Interviewer: The target is membrane-bound lytic murein transglycosylase B: MTVTRRTFALTLGAFGLAACNSAPSARTSRAKPSGLAAEFRPQPNAGYDAWVASFKNRASGYGLSAATVAAGFRGAGFLPGVIKRDRNQTEFKRSLEDYLSIAASDERIAKGRAAFARHRTTLTALEAKYGVDAEIICAIWGLESQYGERMGDIPIISSTSTLAFEGRRGVFFEKQLVAALKIIQNGDITANRMVGSWAGAMGHTQFIPTSYEGFAVDFTADGRRDIWSADPSDALASTAAYLQRNGWARGVKWGSESASGTLQPQAGGPKFATTGNFRAIKRYNNSDAYAIGVGHLSDRIAGAGPLRGQFPPDANGLTKDDRIALQQRLTRRGFDTGGADGVFGPKSKAAVSDYQRSKGLPVTGTPSQELLRSL

The starting minibinder has 72 residues: SLTKRELQQLVFPYLGILADKVEKKDPKSAKIIRKMGIASMDADEKTFMRLFSQLPESLQNRIQAQIEDFEQ

The two are predicted to dock like this:
Amino acid sequence: MTVTRRTFALTLGAFGLAACNSAPSARTSRAKPSGLAAEFRPQPNAGYDAWVASFKNRASGYGLSAATVAAGFRGAGFLPGVIKRDRNQTEFKRSLEDYLSIAASDERIAKGRAAFARHRTTLTALEAKYGVDAEIICAIWGLESQYGERMGDIPIISSTSTLAFEGRRGVFFEKQLVAALKIIQNGDITANRMVGSWAGAMGHTQFIPTSYEGFAVDFTADGRRDIWSADPSDALASTAAYLQRNGWARGVKWGSESASGTLQPQAGGPKFATTGNFRAIKRYNNSDAYAIGVGHLSDRIAGAGPLRGQFPPDANGLTKDDRIALQQRLTRRGFDTGGADGVFGPKSKAAVSDYQRSKGLPVTGTPSQELLRSL
Amino acid sequence: SLTKRELQQLVFPYLGILADKVEKKDPKSAKIIRKMGIASMDADEKTFMRLFSQLPESLQNRIQAQIEDFEQ
């Protein structure tokens, strides 16, 4: 009989797990419909229903009361949109330039400065208490939910139970479902108000249920660790506490743009010198682009200017300015690019294809200097 | 089975909770457990095991059993 003791081994991956906030639609409208899309509302699924019944039989083994489980699953159901999102996570690698064009857009910087001013007393108190820079806390808030504007409205019990049932990541999501139900059992929130991302990230700063259990704090001292309400204080405090517990060193910058830096995520682009606090940000979300995005946005909120280093032309020989111009010219001709931020997402590629078709050109969907000159 | 990142996301919060529970009676072990949490998130097995070996045997057994349970 062999006993296996497994040590930690390499490889990190689950960028999509906590990173539902990196969706390319950062330029989506402010006007939200009052309801969820049909794919994010419960749909009949006999397999899901059988899975839930089986889970309810296991629930007491997790320390969950029958009353909690019944309350948690009231109105819960199978969400086909969650499965679609999970299977489409093979998202293309974004260049650092494209990532920062969204993460540190002019809009996000302006909203960040306004949010910082509005919550300055709280953010300053959190810096004093936890040793985490007020601008870093604010930048994470911006990247995770656009300062509370995009916290998600998908029921967490439904999303985590759907992913647990589907089974590809079932062990992990059953643990998240159990943690979510324990949060309800503790009285921090009711099941019908426990909403978030399709992947189970919750509140202003997008904590997954197990991270909430480990690190969320009741900064307002109202008896609840409330990361969902309009008052962001507990969520911001919980993020500061998380970073402190992750070894954030008071008074140390995340890093800086530096010609002598060893971190260069995009070949030919800016270089960065980083500190131990950069690694603490990566423990929040394990991506160099994310950590640079938080750090750079925090500097921009504090009043610093843009990166000094230039990004090279892309694989199509286009600069960011060229891509913006292309999007603008296509838009003027009635081809919907989804905006003009220099990031060529599906809408921009479709617009190029539609233009090429309208001109009898080969339909490649690929932008070029020649295409730009023809517009 | 769990990816490495998924295991990290279960282990780190667990160690945080355990550290808080033992803080009052054994603050030295609580500090070690919190450093183990950081090492786990860094995938720093050498540091993790060095810190683990400094804990009382009862805490070692508890942590090992819980990590093994996560991997089921």

Where do they meet?

Designer: The binder's first helix lies across target F172, I208 and F215, with target R169, K175 and R245 offering positive charges nearby. Its second helix meets target N246 and R283. Every structure and binding effect here is computed, not measured.

Interviewer: Could G16→F, in the binder's first helix, cost it some predicted grip?

Designer: No, the predicted grip stays about the same. Glycine only grazes target F215 and R245, while phenylalanine rests against both. However, binder R5 and Q9 lose hydrogen bonds, which may offset the gain. The template, our best design so far, keeps glycine.

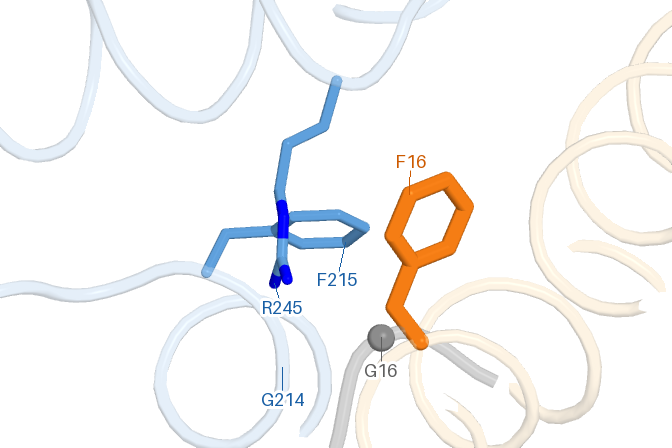
G16→F, with the old residue gray, the new one orange, and target G214, F215 and R245 blue. In every panel, a dashed line is a polar contact in that particular model; the text goes by what most predictions agree on, which may be fewer bonds.

Interviewer: Is D42→E, in the second helix, likely to hurt the interaction?

Designer: Yes, it likely hurts badly. Binder D42 forms a salt bridge with target R283, and with glutamate the binder cannot be placed reliably. The charge is unchanged, so the extra length may be the problem. D42 stays.

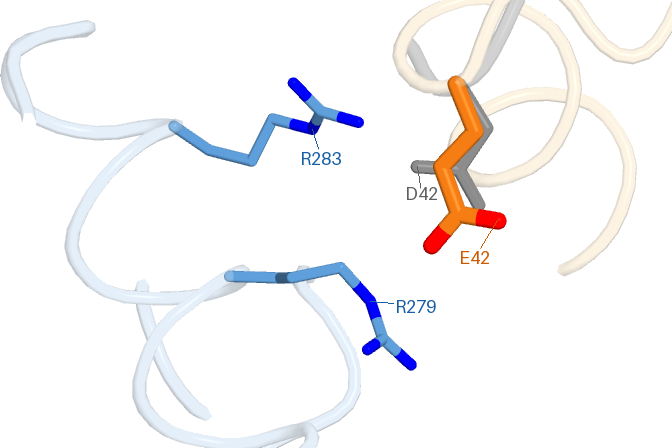
D42→E beside target R279 and R283.

Interviewer: Does M41→E, next door, weaken the modelled interaction?

Designer: Yes, predicted binding is far weaker. Methionine lies against target R283, whereas glutamate yields no dependable arrangement. An acid might seem a natural partner for arginine, but this spot probably needs nonpolar packing. M41 stays.

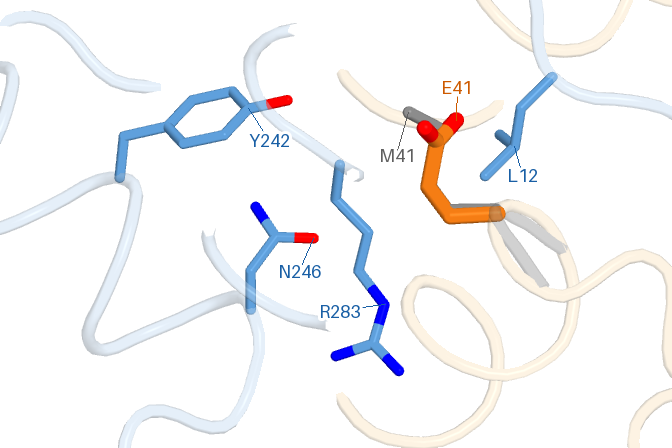
M41→E with target L12, Y242, N246 and R283.

Interviewer: Could Q9→K, in the first helix, loosen the computed grip?

Designer: No, the computed grip is much as before. Like glutamine, lysine touches target F172 and I208, and the hydrogen bond to target T210 survives, presumably because it uses the binder's backbone. The template is unchanged.

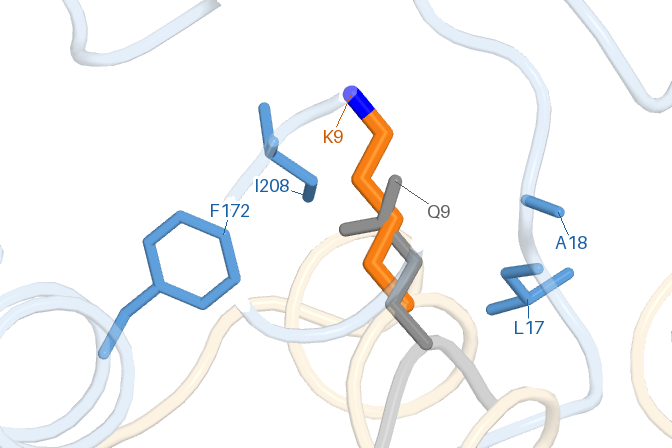
Q9→K near target F172 and I208.

Interviewer: Is Q9→I, together with R34→H in the second helix, likely to hurt?

Designer: No, the interaction probably stays the same. Isoleucine keeps target F172 and reaches target C20, but loses target I208 and T210. Histidine trades arginine's like-charge encounter with target R245 for a hydrogen bond and packing. The effects may cancel or both be small, and neither replacement is kept.

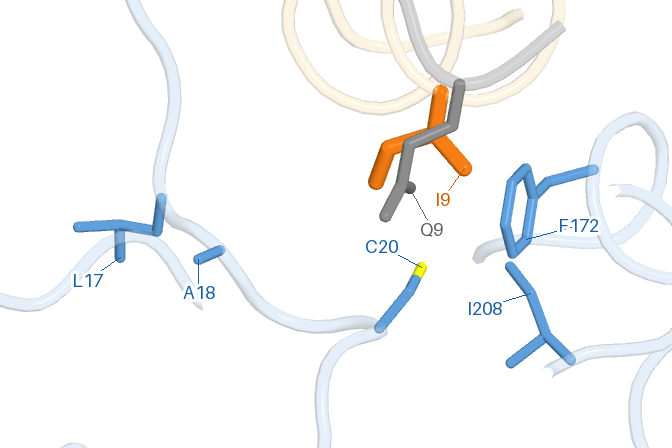
Q9→I near target C20, F172 and I208.

Interviewer: Does P13→K, in the first helix, weaken predicted binding?

Designer: Yes, it is predicted to weaken it severely. Proline nestles against target T210, S211 and F215, while lysine leaves no trustworthy placement. A long, charged side chain probably fits poorly where that compact ring sits. P13 stays.

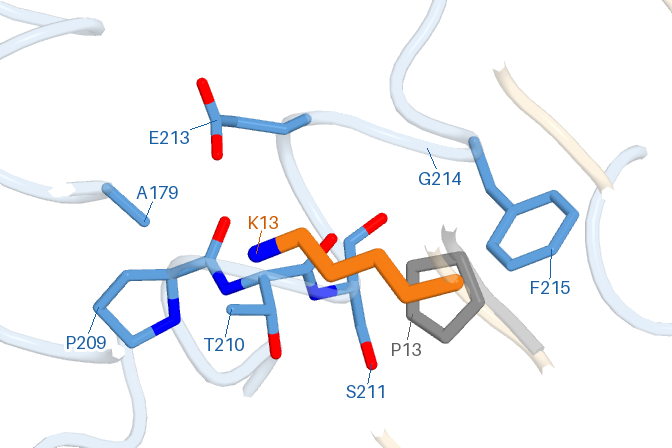
P13→K, laid onto the earlier design's pose, with target T210, S211 and F215.

Interviewer: Could K4→L, early in the first helix, cost any modelled grip?

Designer: No, the modelled grip tightens. Lysine has no lasting partner on the target, but leucine settles against target F15, plausibly burying more nonpolar surface. L4 joins the template.

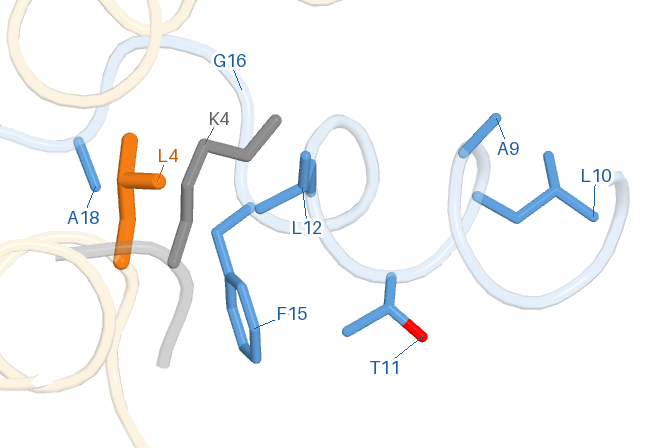
K4→L near target T11, L12 and F15.

Interviewer: Is a trial pairing P13→S with E57→D, in the fourth helix, likely to hurt?

Designer: Yes, it likely hurts. Serine touches target T210 and hydrogen-bonds to its backbone, but gives up proline's contacts with target S211 and F215. Binder Q9 also loses its contacts. Binder position 57 makes no steady contact either way, so serine is the likelier cause, though it is not isolated. Neither replacement is kept.

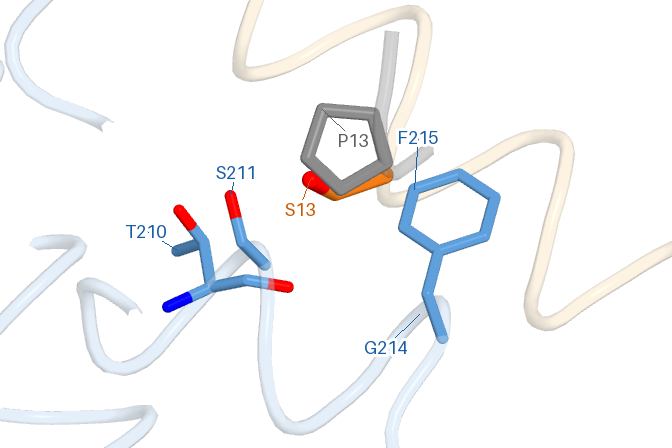
P13→S with target T210, S211, G214 and F215.

Interviewer: With L4 in the template, does G16→F weaken the computed interaction?

Designer: No, the computed interaction is essentially unaffected. The ring again turns glancing contact with target F215 and R245 into packing. The binder shifts, its L4 reaching target L12 and its P13 leaving target S211, so gains and losses may balance. G16 stays.

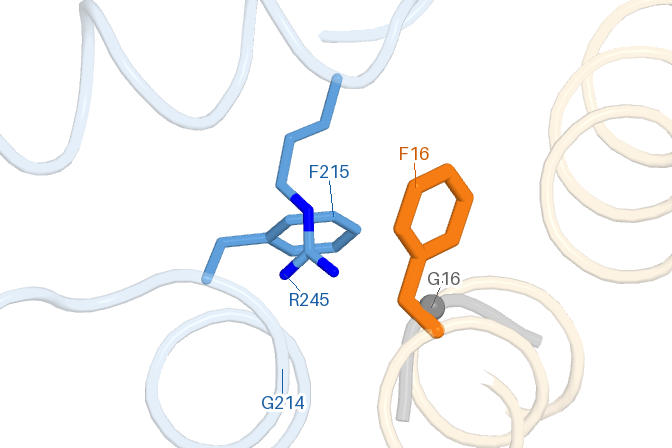
G16→F beside target G214, F215 and R245.

Interviewer: Could D20→M, further along the first helix, loosen the predicted grip?

Designer: Yes, the predicted grip loosens sharply. Aspartate makes a salt bridge with target R245, and methionine finds no stable contact. That charge pair appears to be an anchor, and D20 stays.

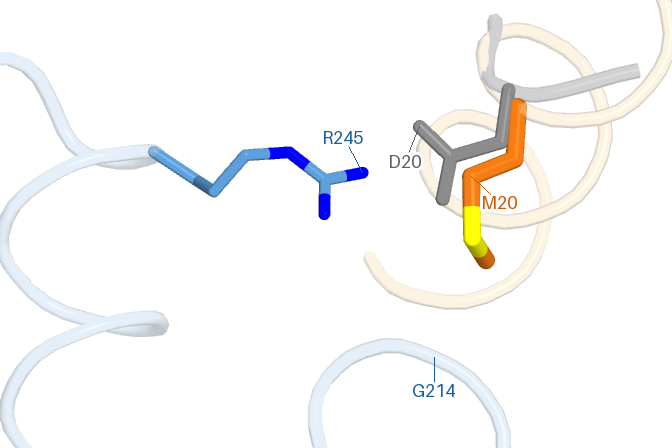
D20→M near target G214 and R245.

Interviewer: Are Q9→F and F12→N, a helical turn apart, likely to hurt together?

Designer: No, they are expected to help. Binder F9 keeps glutamine's contacts with target F172, I208 and T210, offering a more nonpolar surface. Binder F12 leans on target F215, Y242 and N246; the smaller, polar asparagine keeps F215 and hydrogen-bonds to N246. Neither replacement can take the credit alone, and both enter the template.

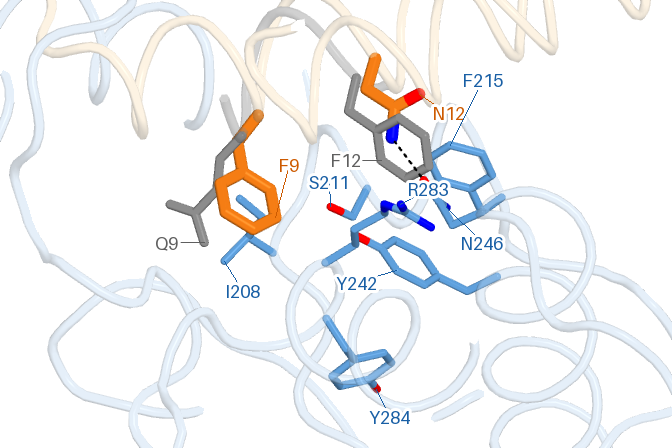
Q9→F and F12→N with target I208, F215, Y242 and N246.

Interviewer: Does L7→F, also in the first helix, weaken modelled binding?

Designer: No, modelled binding hardly changes. Leucine just brushes target T11, while phenylalanine sits against it. The contacts do not explain why this brings no benefit. L7 stays.

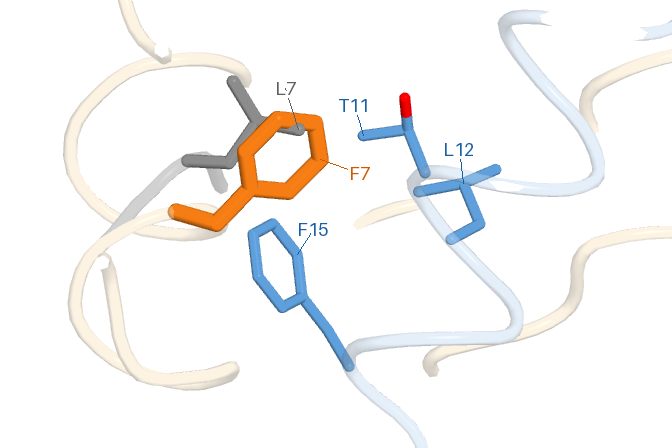
L7→F beside target T11, L12 and F15.

Interviewer: With F9 and N12 in the template, could G16→F cost some computed grip?

Designer: No, the computed grip tightens. Glycine skims target G214 and R245, whereas phenylalanine presses against target F215 and R245. Binder I38 and E45 gain contacts with target R283 and A9 respectively, though binder F9 leaves target F172 and binder P13 leaves target S211. The same replacement is neutral on both templates carrying F12, so perhaps the smaller N12, one turn away, makes room for the ring. F16 is kept.

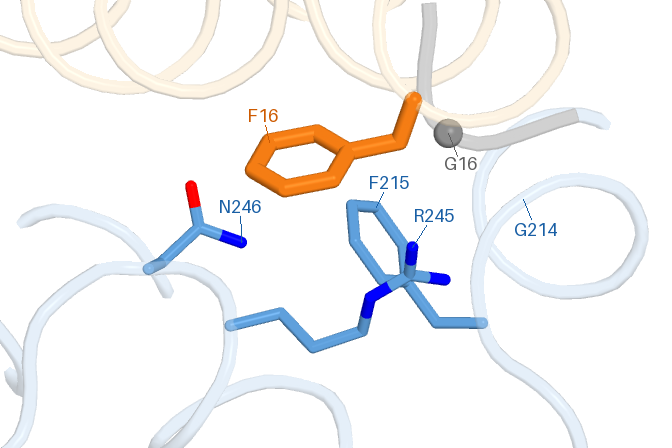
G16→F with target G214, F215, R245 and N246.

Interviewer: Are the binder's L10→E, in the first helix, and Q66→K, in the fourth, likely to hurt?

Designer: Yes, they are predicted to hurt greatly, leaving no credible bound arrangement. Binder L10 lies against target F172 and K175, and putting a charge beside that aromatic ring is plausibly costly. A contribution from Q66→K cannot be excluded. Neither is kept.

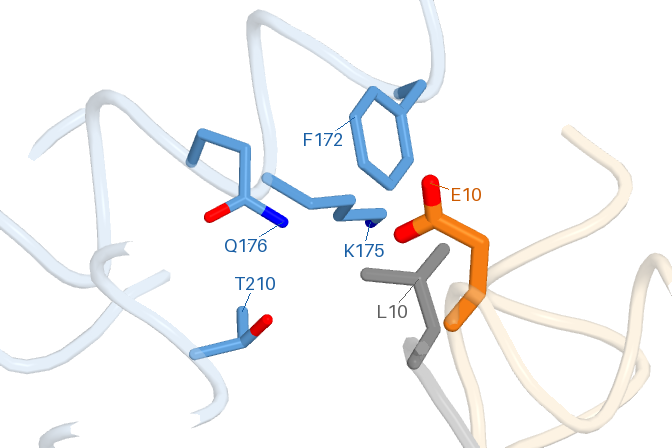
L10→E, laid onto the earlier design's pose, with target F172, K175, Q176 and T210.

Interviewer: Which design ranks highest overall?

Designer: The one carrying K4→L, Q9→F, F12→N and G16→F, which has a confidently modelled interface and is predicted to bind far better than the start: SLTLRELQFLVNPYLFILADKVEKKDPKSAKIIRKMGIASMDADEKTFMRLFSQLPESLQNRIQAQIEDFEQ

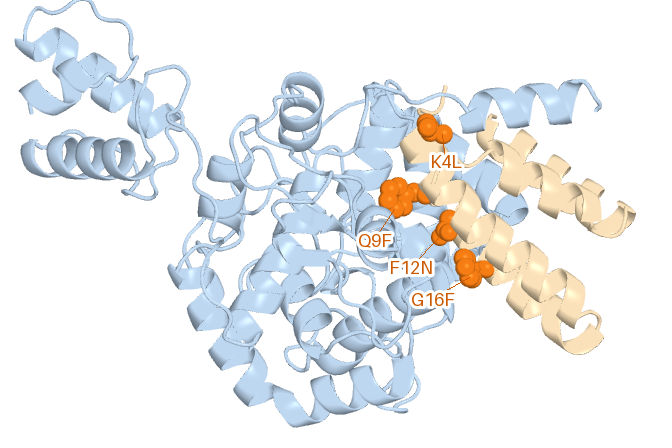
The whole final complex, with the target pale blue, the binder pale orange, and side chains that differ from the start as orange spheres.

Interviewer: What does this target want from a binder?

Designer: The predictions favor acids facing its arginines: binder D20 at target R245, and the short D42 at target R283. They also favor nonpolar packing, with binder L4 on target F15, M41 on target R283, the compact P13 on target T210 and F215, and probably L10 on target F172. Binder position 9 tolerates varied side chains, while phenylalanine at 16 helps only alongside the aromatic F9 and small, polar N12.

They argue against removing the acid at binder position 20, lengthening it at 42, replacing proline at 13 with lysine or serine, and putting glutamate at 41 or, less certainly, 10. Extra contact alone does not ensure better predicted binding, so each side chain is best judged together with its neighbors.